The binder covered a surface of a HepT-like domain-containing protein from Bacillota, formed by helices and the loops next to them. It was an 83-residue minibinder that faced this surface with its second and third helices. All structures and outcomes described here were computed, and none was tested by experiment.

Target: MTGEQFLVLEGRIRQELENMARLKAELAAKGLITKNQNAKIAFPAGDSFFLRATGSILHDFYVAAENIFKTIAREIDHSLPADPEWHRQLLVQMTLDLPELRPYVIQKETAALLDEYRGFRHVFRNVYGFNLAAERLERLVQKLPETLISLRQDLQVFLERMREVIAVK

Starting binder: MSKEDKKFEKLFKKLEKQLEQAFKKYGIKDKKYKKEFRKVLKQFKEVAKFIKSGNLKEIKKLFELIIKIIFKYALRVKKKQKQ

This is the structural model for those sequences.
């Protein structure tokens, strides 16, 4: 990977992180994210329009993270999972050191946080499980700030390590 | 240990054997490279356990893909060093 190719990769990663930050801001603007741990958010579990909008935002949040990982898998690993369960496989691939190629992209703790968003895709499609989806939506919204911080920190470490590898060459 | 845990452990013992067989198949003799690949398998096992992947077939397919990636690059590095 050339220095120019790395700058393009870094720019794409930063753009997706910015997209994720905007999605968080949308939820915060609706009063769904608070810094006060003791404050209960009145989550409108009976409002299907609101739940669909929230679910769409959470889906887009994971898609942005996944786009980062697909870019790394394509441009660095030269291997993208093609199995029907490729979403989880890609997430696991990002947690591994690949000897002679790259360090791990995210820690297993960050992967576990993201895996809850990945798994939500199946629940979001289930119209008959609407009340159960509301509880999962609320949990995912509450965890979103921690998830974004964890992902951003891991990616910053990864990019710093990659700069060192490229600079030595 | 649950029935699921026993199946998980059995799978990873099988994957360990496949890794050692791959070392022989691809002529990987360097102890440092072998140690690095064994670390990757250990990493993979811990992540798979931590995320609680329920599909053992999916885990096996991903391991096989990762092994092909690692060995492909290891063989290229080895060839360059002999030149």
């Amino acid at each position: 990977m050339t220095g120019e190719q790395f700058l393009v990769l870094e720019g794409r990663i930063r753009q997706e992180l910015e997209n994720m930050a905007r999605l968080k801001a949308e939820l915060a603007a609706k009063g769904l994210i608070t810094k006060n741990q003791n404050a209960k958010i009145a989550f409108p579990a009976g409002d299907s329009f609101f739940l669909r909008a929230t679910g769409s935002i959470l889906h887009d949040f994971y898609v942005a993270a996944e786009n980062i990982f697909k870019t790394i898998a394509r441009e660095i690993d030269h291997s993208l999972p093609a199995d029907p369960e490729w979403h989880r496989q890609l997430l696991v691939q990002m947690t591994l050191d690949l000897p002679e190629l790259r360090p791990y992209v995210i820690q297993k703790e960050t992967a576990a946080l993201l895996d809850e968003y990945r798994g939500f895709r199946h629940v979001f499609r289930n119209v008959y499980g609407f009340n159960l989806a509301a509880e999962r939506l609320e949990r995912l919204v509450q965890k979103l700030p921690e998830t974004l911080i964890s992902l951003r920190q891991d990616l910053q470490v990864f990019l710093e390590r990659m700069r060192e590898v490229i600079a030595v060459k | 240990m649950s029935k699921e845990d026993k199946k998980f452990e059995k799978l990873f013992k099988k994957l360990e054997k496949q890794l050692e067989q791959a070392f022989k198949k691809y002529g990987i003799k360097d102890k440092k490279y072998k140690k690095e690949f064994r670390k990757v398998l250990k990493q993979f096992k811990e992540v798979a356990k931590f995320i609680k992947s329920g599909n053992l077939k999916e885990i096996k397919k991903l391991f096989e893909l990762i092994i092909k990636i690692i060995f492909k690059y290891a063989l290229r590095v080895k060839k360059k060093q002999k030149q």

## Trial 1: position 66

I66M, in the binder's third helix, left it a weaker predicted binder than the starting design. Ile66 had rested on the target's Leu96, whereas methionine found no lasting partner, and the binder's Lys61 lost its salt bridge to the target's Asp83. The branched side chain probably suited this hydrophobic spot better than a flexible one.

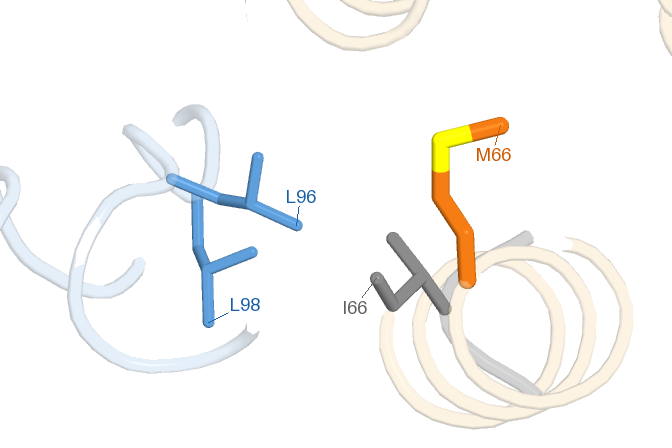
I66M near the target's Leu96 and Leu98, with the old side chain gray, the new one orange and target residues blue. Throughout, dashed lines are the polar contacts of just the one model drawn; a bond that most other predictions lack is treated as absent in the text.

## Trial 2: positions 58 and 66

Incorporating E58S and I66Y, both in the third helix, reduced predicted affinity. Serine removed a like-charge pairing with the target's Glu85 but no longer reached its Arg88. Tyrosine lay against the target's Leu98 instead of Leu96. Either lost contact may have mattered.

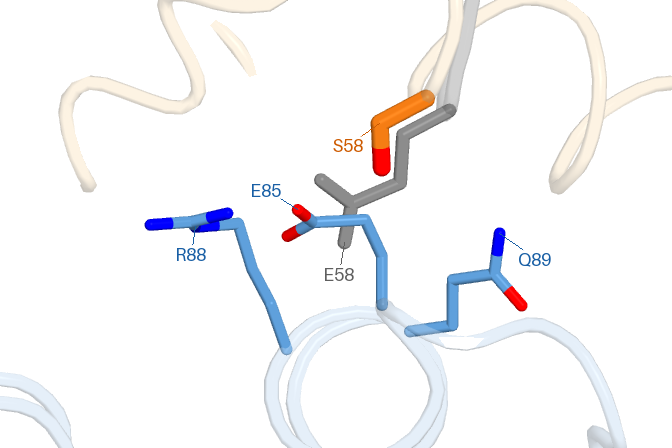
E58S with the target's Glu85, Arg88 and Gln89.

## Trial 3: position 47

The V47Y variant, changed in the second helix, was predicted to perform worse than the starting design. Tyrosine kept valine's contacts with the target's Val92 and Thr95 and extended to Lys108 and Ala111. Its wider reach did not explain the loss, though the ring may have been too bulky here.

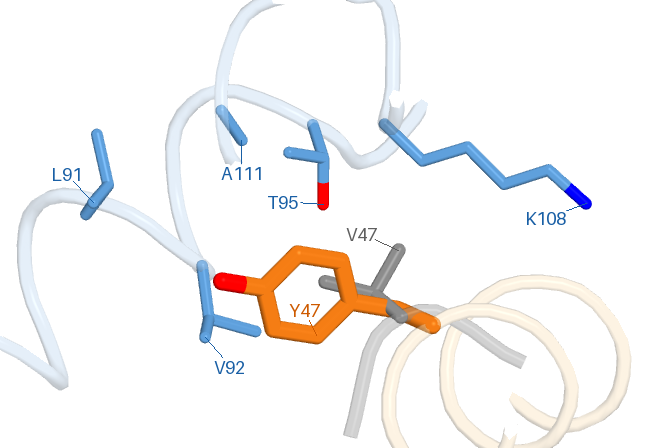
V47Y with the target's Val92, Thr95, Lys108 and Ala111.

## Trial 4: positions 36 and 58

Given E36Y in the second helix and E58D in the third, predicted binding dropped. Tyrosine stayed on the target's Pro99 without glutamate's repulsion from Glu100. Aspartate formed a salt bridge with the target's Arg88 but remained near Glu85. Meanwhile, the binder's Val40 left the target's Pro99, and its Gln43 lost a hydrogen bond to the target's Asp97, perhaps outweighing the improved charges.

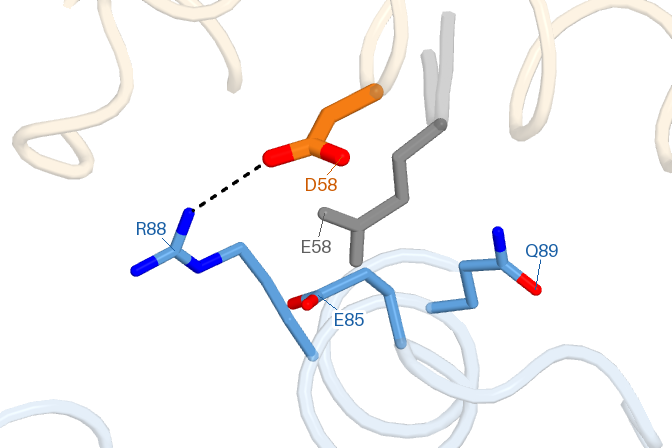
E58D with the target's Glu85, Arg88 and Gln89.

## Trial 5: position 53

S53Q, in the loop between the two helices, made for a stronger predicted binder and became the best design so far. Serine had only grazed the target's Arg88, while the longer glutamine lay against it, a likely source of the gain. The binder's Gln43 also gained a hydrogen bond to the backbone of the target's Thr95, and its Leu62 reached the target's Gln93 and Leu96.

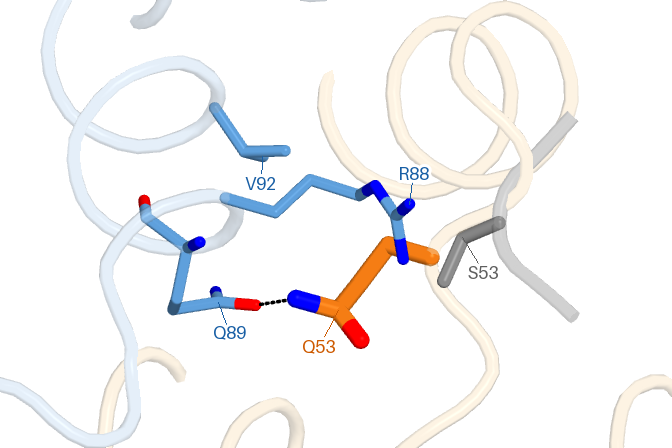
S53Q with the target's Arg88, Gln89 and Val92.

## Trial 6: position 69

Adding I69K, in the third helix, lowered predicted affinity relative to the S53Q design. Isoleucine had nestled against the target's Leu98 and Leu101. Lysine merely brushed the target's loop from Ser79 to Ala82, and the binder shifted position. A charged side chain was probably a poor partner for those leucines.

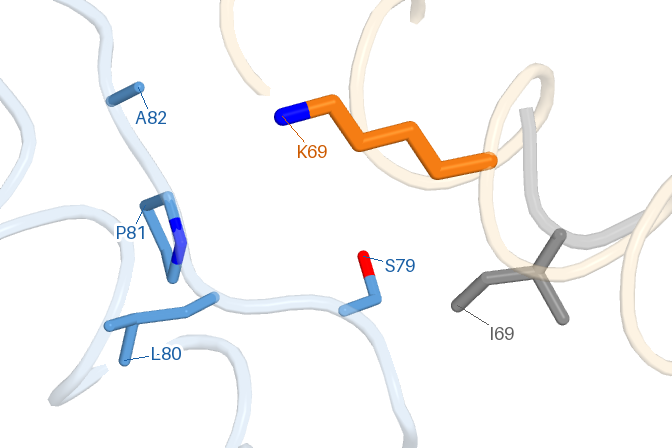
I69K with the target's Ser79, Leu80, Pro81 and Ala82, the old binder superimposed on the new pose.

## Trial 7: position 40

The V40I variant, changed in the second helix, was predicted to perform far worse than the best design so far. Valine had touched the target's Asp97 and Pro99, but isoleucine kept only Pro99. The nearby binder residue Gln43 lost its hold on the target's Thr95 backbone and Leu96. One extra carbon apparently disturbed a close fit.

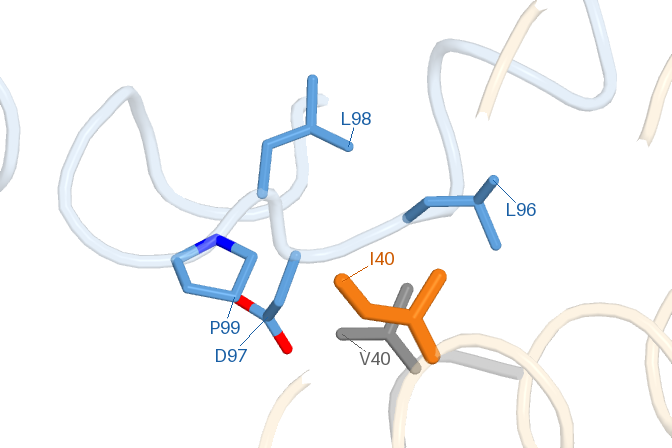
V40I with the target's Leu96, Asp97, Leu98 and Pro99.

## Trial 8: positions 61 and 72

With K61N and K72R in the third helix, predicted binding rose, and both changes were kept. Neither lysine had held a steady contact in the S53Q design. Asparagine hydrogen-bonded to the target's Asp83, and arginine to its Ser79 and the backbone of Asp77. These hydrogen bond donors seemed well matched to an oxygen-rich edge, though their separate contributions were unknown.

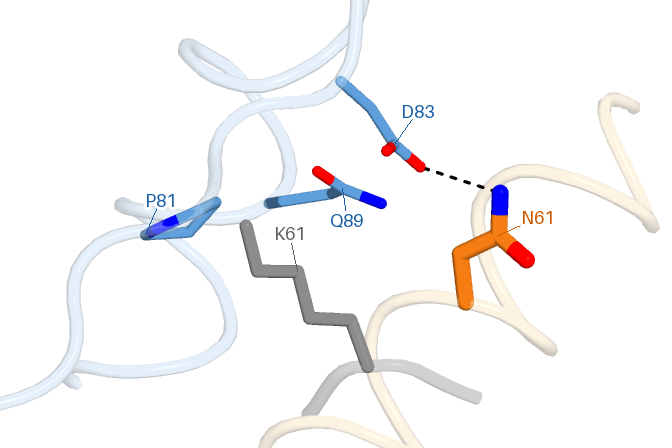
K61N with the target's Pro81, Asp83 and Gln89.

## Trial 9: positions 51 and 73

I51L in the second helix and Y73T in the third gave a stronger predicted binder, and both were carried forward. Position 51 moved from the target's Ala111 to Ala112. Threonine still touched the target's Glu100 but gave up tyrosine's hydrogen bond to that residue's backbone and its contact with Leu101. The contacts offered no clear reason for the gain.

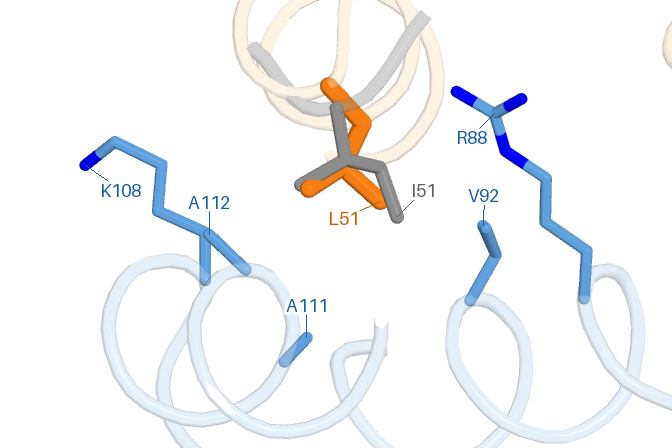
I51L with the target's Arg88, Val92, Lys108, Ala111 and Ala112.

## Trial 10: positions 62 and 68

Incorporating L62F and K68A, both in the third helix, reduced predicted affinity. Phenylalanine added the target's Gln93 to leucine's partners, Gln89 and Val92, while alanine lost lysine's faint contact with Ser79. The binder's Phe44 also left the target's Leu96. The larger ring may have crowded the interface, but it was not tested alone.

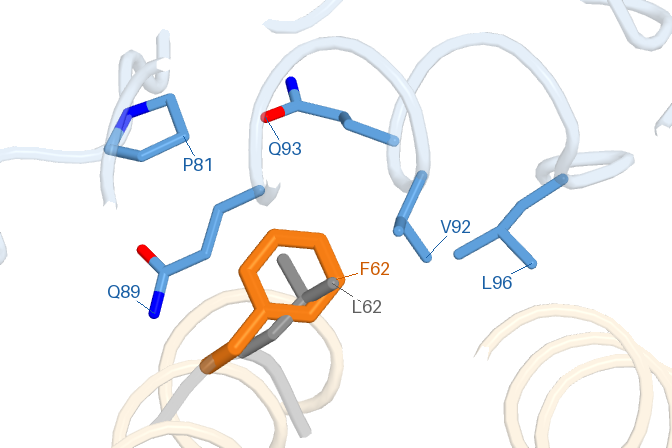
L62F with the target's Gln89, Val92, Gln93 and Leu96.

## Trial 11: position 69

The I69V variant was predicted to perform on par with the best design so far and was not adopted. Isoleucine by now lay on the target's Ser79. Valine only skimmed that residue and others nearby, while the binder's Ile66 picked up the target's Leu98. This position seemed to tolerate a smaller hydrophobic group better than a charge.

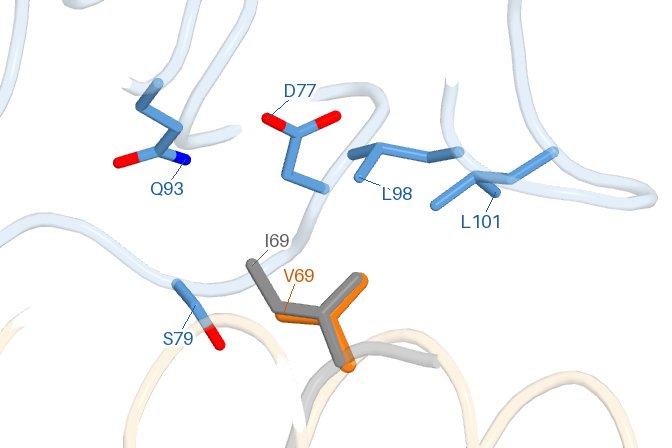
I69V with the target's Asp77, Ser79, Leu98 and Leu101.

## Trial 12: positions 33 and 46

Given Y33H and E46T in the second helix, predicted binding stayed about level, and neither was kept. Histidine preserved tyrosine's contact with the target's Glu100 and added a hydrogen bond. Threonine touched the target's Lys108 without glutamate's salt bridge. The two effects may have cancelled, or both been small.

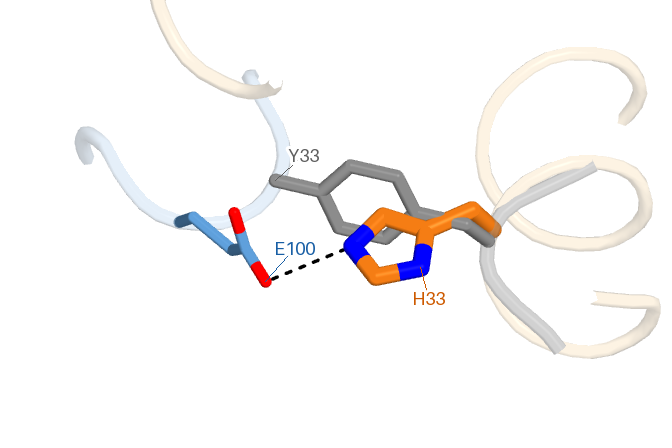
Y33H with the target's Glu100.

## Trial 13: positions 50 and 53

F50Y in the second helix and Q53V in the loop left an equally good predicted binder and were set aside. Tyrosine covered the target's Lys108, Glu109 and Ala112 just as phenylalanine had. Valine still met the target's Arg88, suggesting that this contact did not need glutamine's amide.

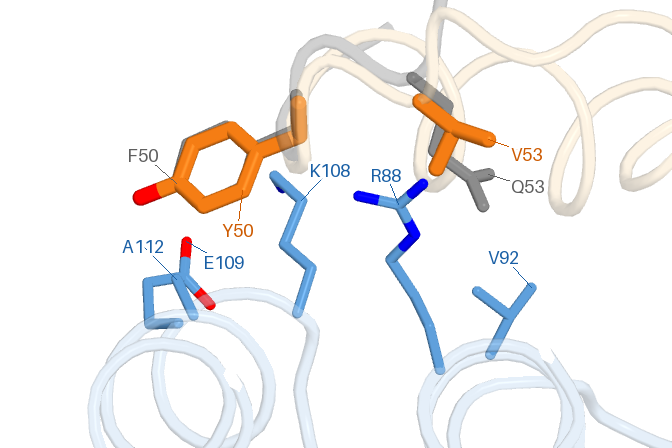
F50Y and Q53V with the target's Arg88, Lys108, Glu109 and Ala112.

## Trial 14: position 36

Incorporating E36R, in the second helix, did not appreciably alter predicted affinity, so glutamate stayed. Arginine kept the contact with the target's Pro99 and turned repulsion from Glu100 into a salt bridge. Water may have screened these charges enough to make the reversal unimportant.

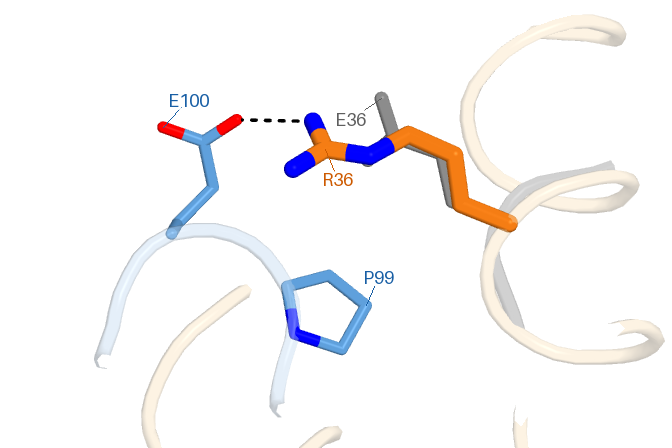
E36R with the target's Pro99 and Glu100.

## Trial 15: positions 55 and 73

The variant with N55G in the loop and T73I in the third helix was predicted to perform worse than the best design so far. Glycine lost asparagine's glancing contact with the target's Glu85, while isoleucine added Leu101 to threonine's partner, Glu100. The binder's Phe44 left the target's Leu96. Glycine may have loosened the loop, but neither change could be singled out.

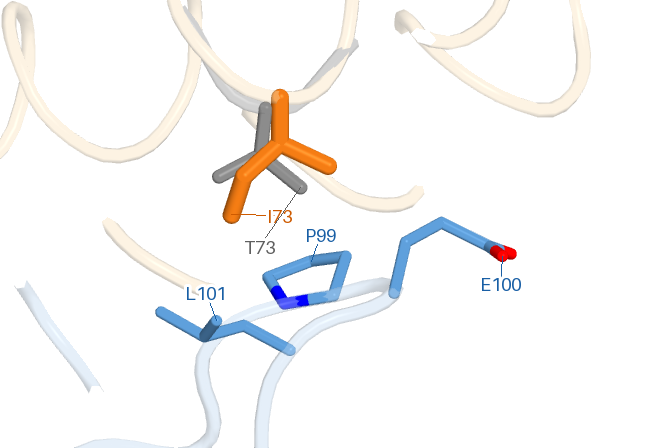
T73I with the target's Pro99, Glu100 and Leu101.

## Trial 16: positions 46 and 50

With E46R and F50Y in the second helix, predicted binding held roughly steady, and the pair was not retained. Arginine forfeited the salt bridge to the target's Lys108 and found no replacement, while tyrosine again matched phenylalanine's contacts. That bridge apparently contributed little.

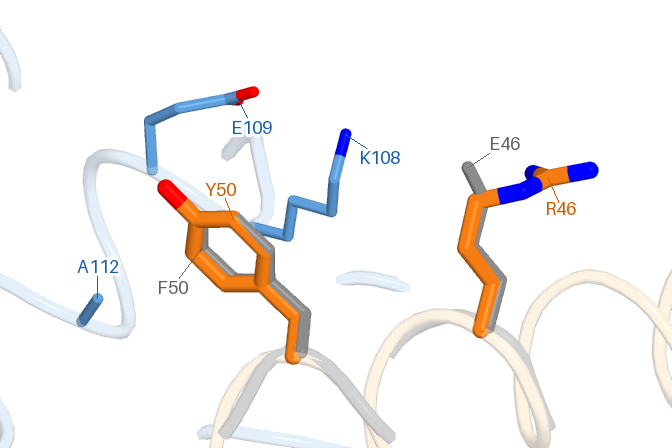
F50Y and E46R with the target's Lys108, Glu109 and Ala112.

## Trial 17: positions 33 and 53

Y33W in the second helix and Q53L in the loop left a comparable predicted binder and were not taken up. Tryptophan spread from the target's Glu100 onto Pro99, and leucine, like glutamine, lay on Arg88. Both positions seemed to accept varied side chains.

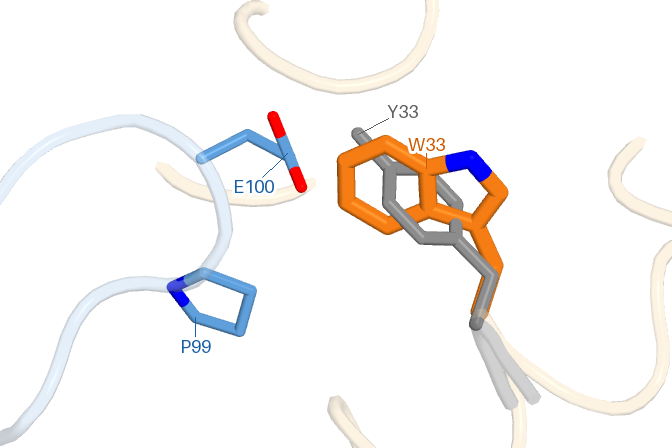
Y33W with the target's Pro99 and Glu100.

## What the target wanted

The best design overall came from trial 9 and carried I51L, S53Q, K61N, K72R and Y73T. It was predicted to bind far better than the starting design, with a confidently modelled interface.

Its sequence: MSKEDKKFEKLFKKLEKQLEQAFKKYGIKDKKYKKEFRKVLKQFKEVAKFLKQGNLKEIKNLFELIIKIIFRTALRVKKKQKQ

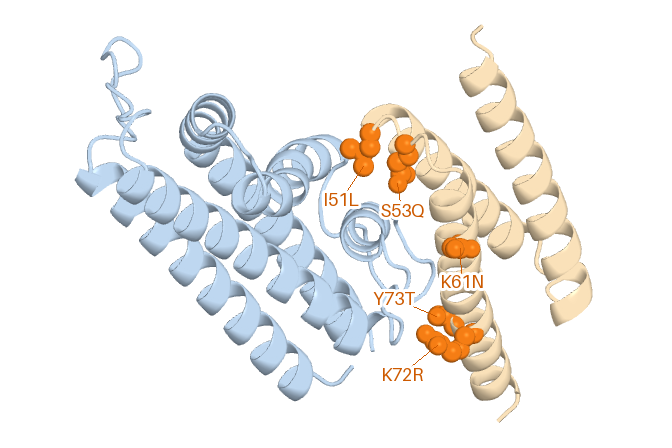
The whole final complex, with the target pale blue, the binder pale orange and side chains that differ from the start as orange spheres.

The predictions favored compact hydrophobic side chains over the target's Val92, Thr95, Leu96 and Pro99, supplied by the binder's Val40, Val47, Leu62 and Ile66. The binder's Phe37 and Phe44, never varied, shared this patch, and its Gln43 hydrogen-bonded to the adjoining backbone.

Around that center, they favored Asn61 and Arg72 together as hydrogen bond donors to the target's Asp77 to Asp83 stretch, and Leu51 paired with Thr73. Binder position 53 appeared to need a side chain that reached the target's Arg88, position 50 accepted either aromatic ring tried, and position 69 suited isoleucine or valine.

The changes to avoid were added bulk at binder positions 40 and 47, methionine at 66 and lysine at 69. Replacing Glu58 or Leu62 was also unfavorable, though only tried alongside other changes. Neither an extra contact nor a new salt bridge guaranteed stronger predicted binding.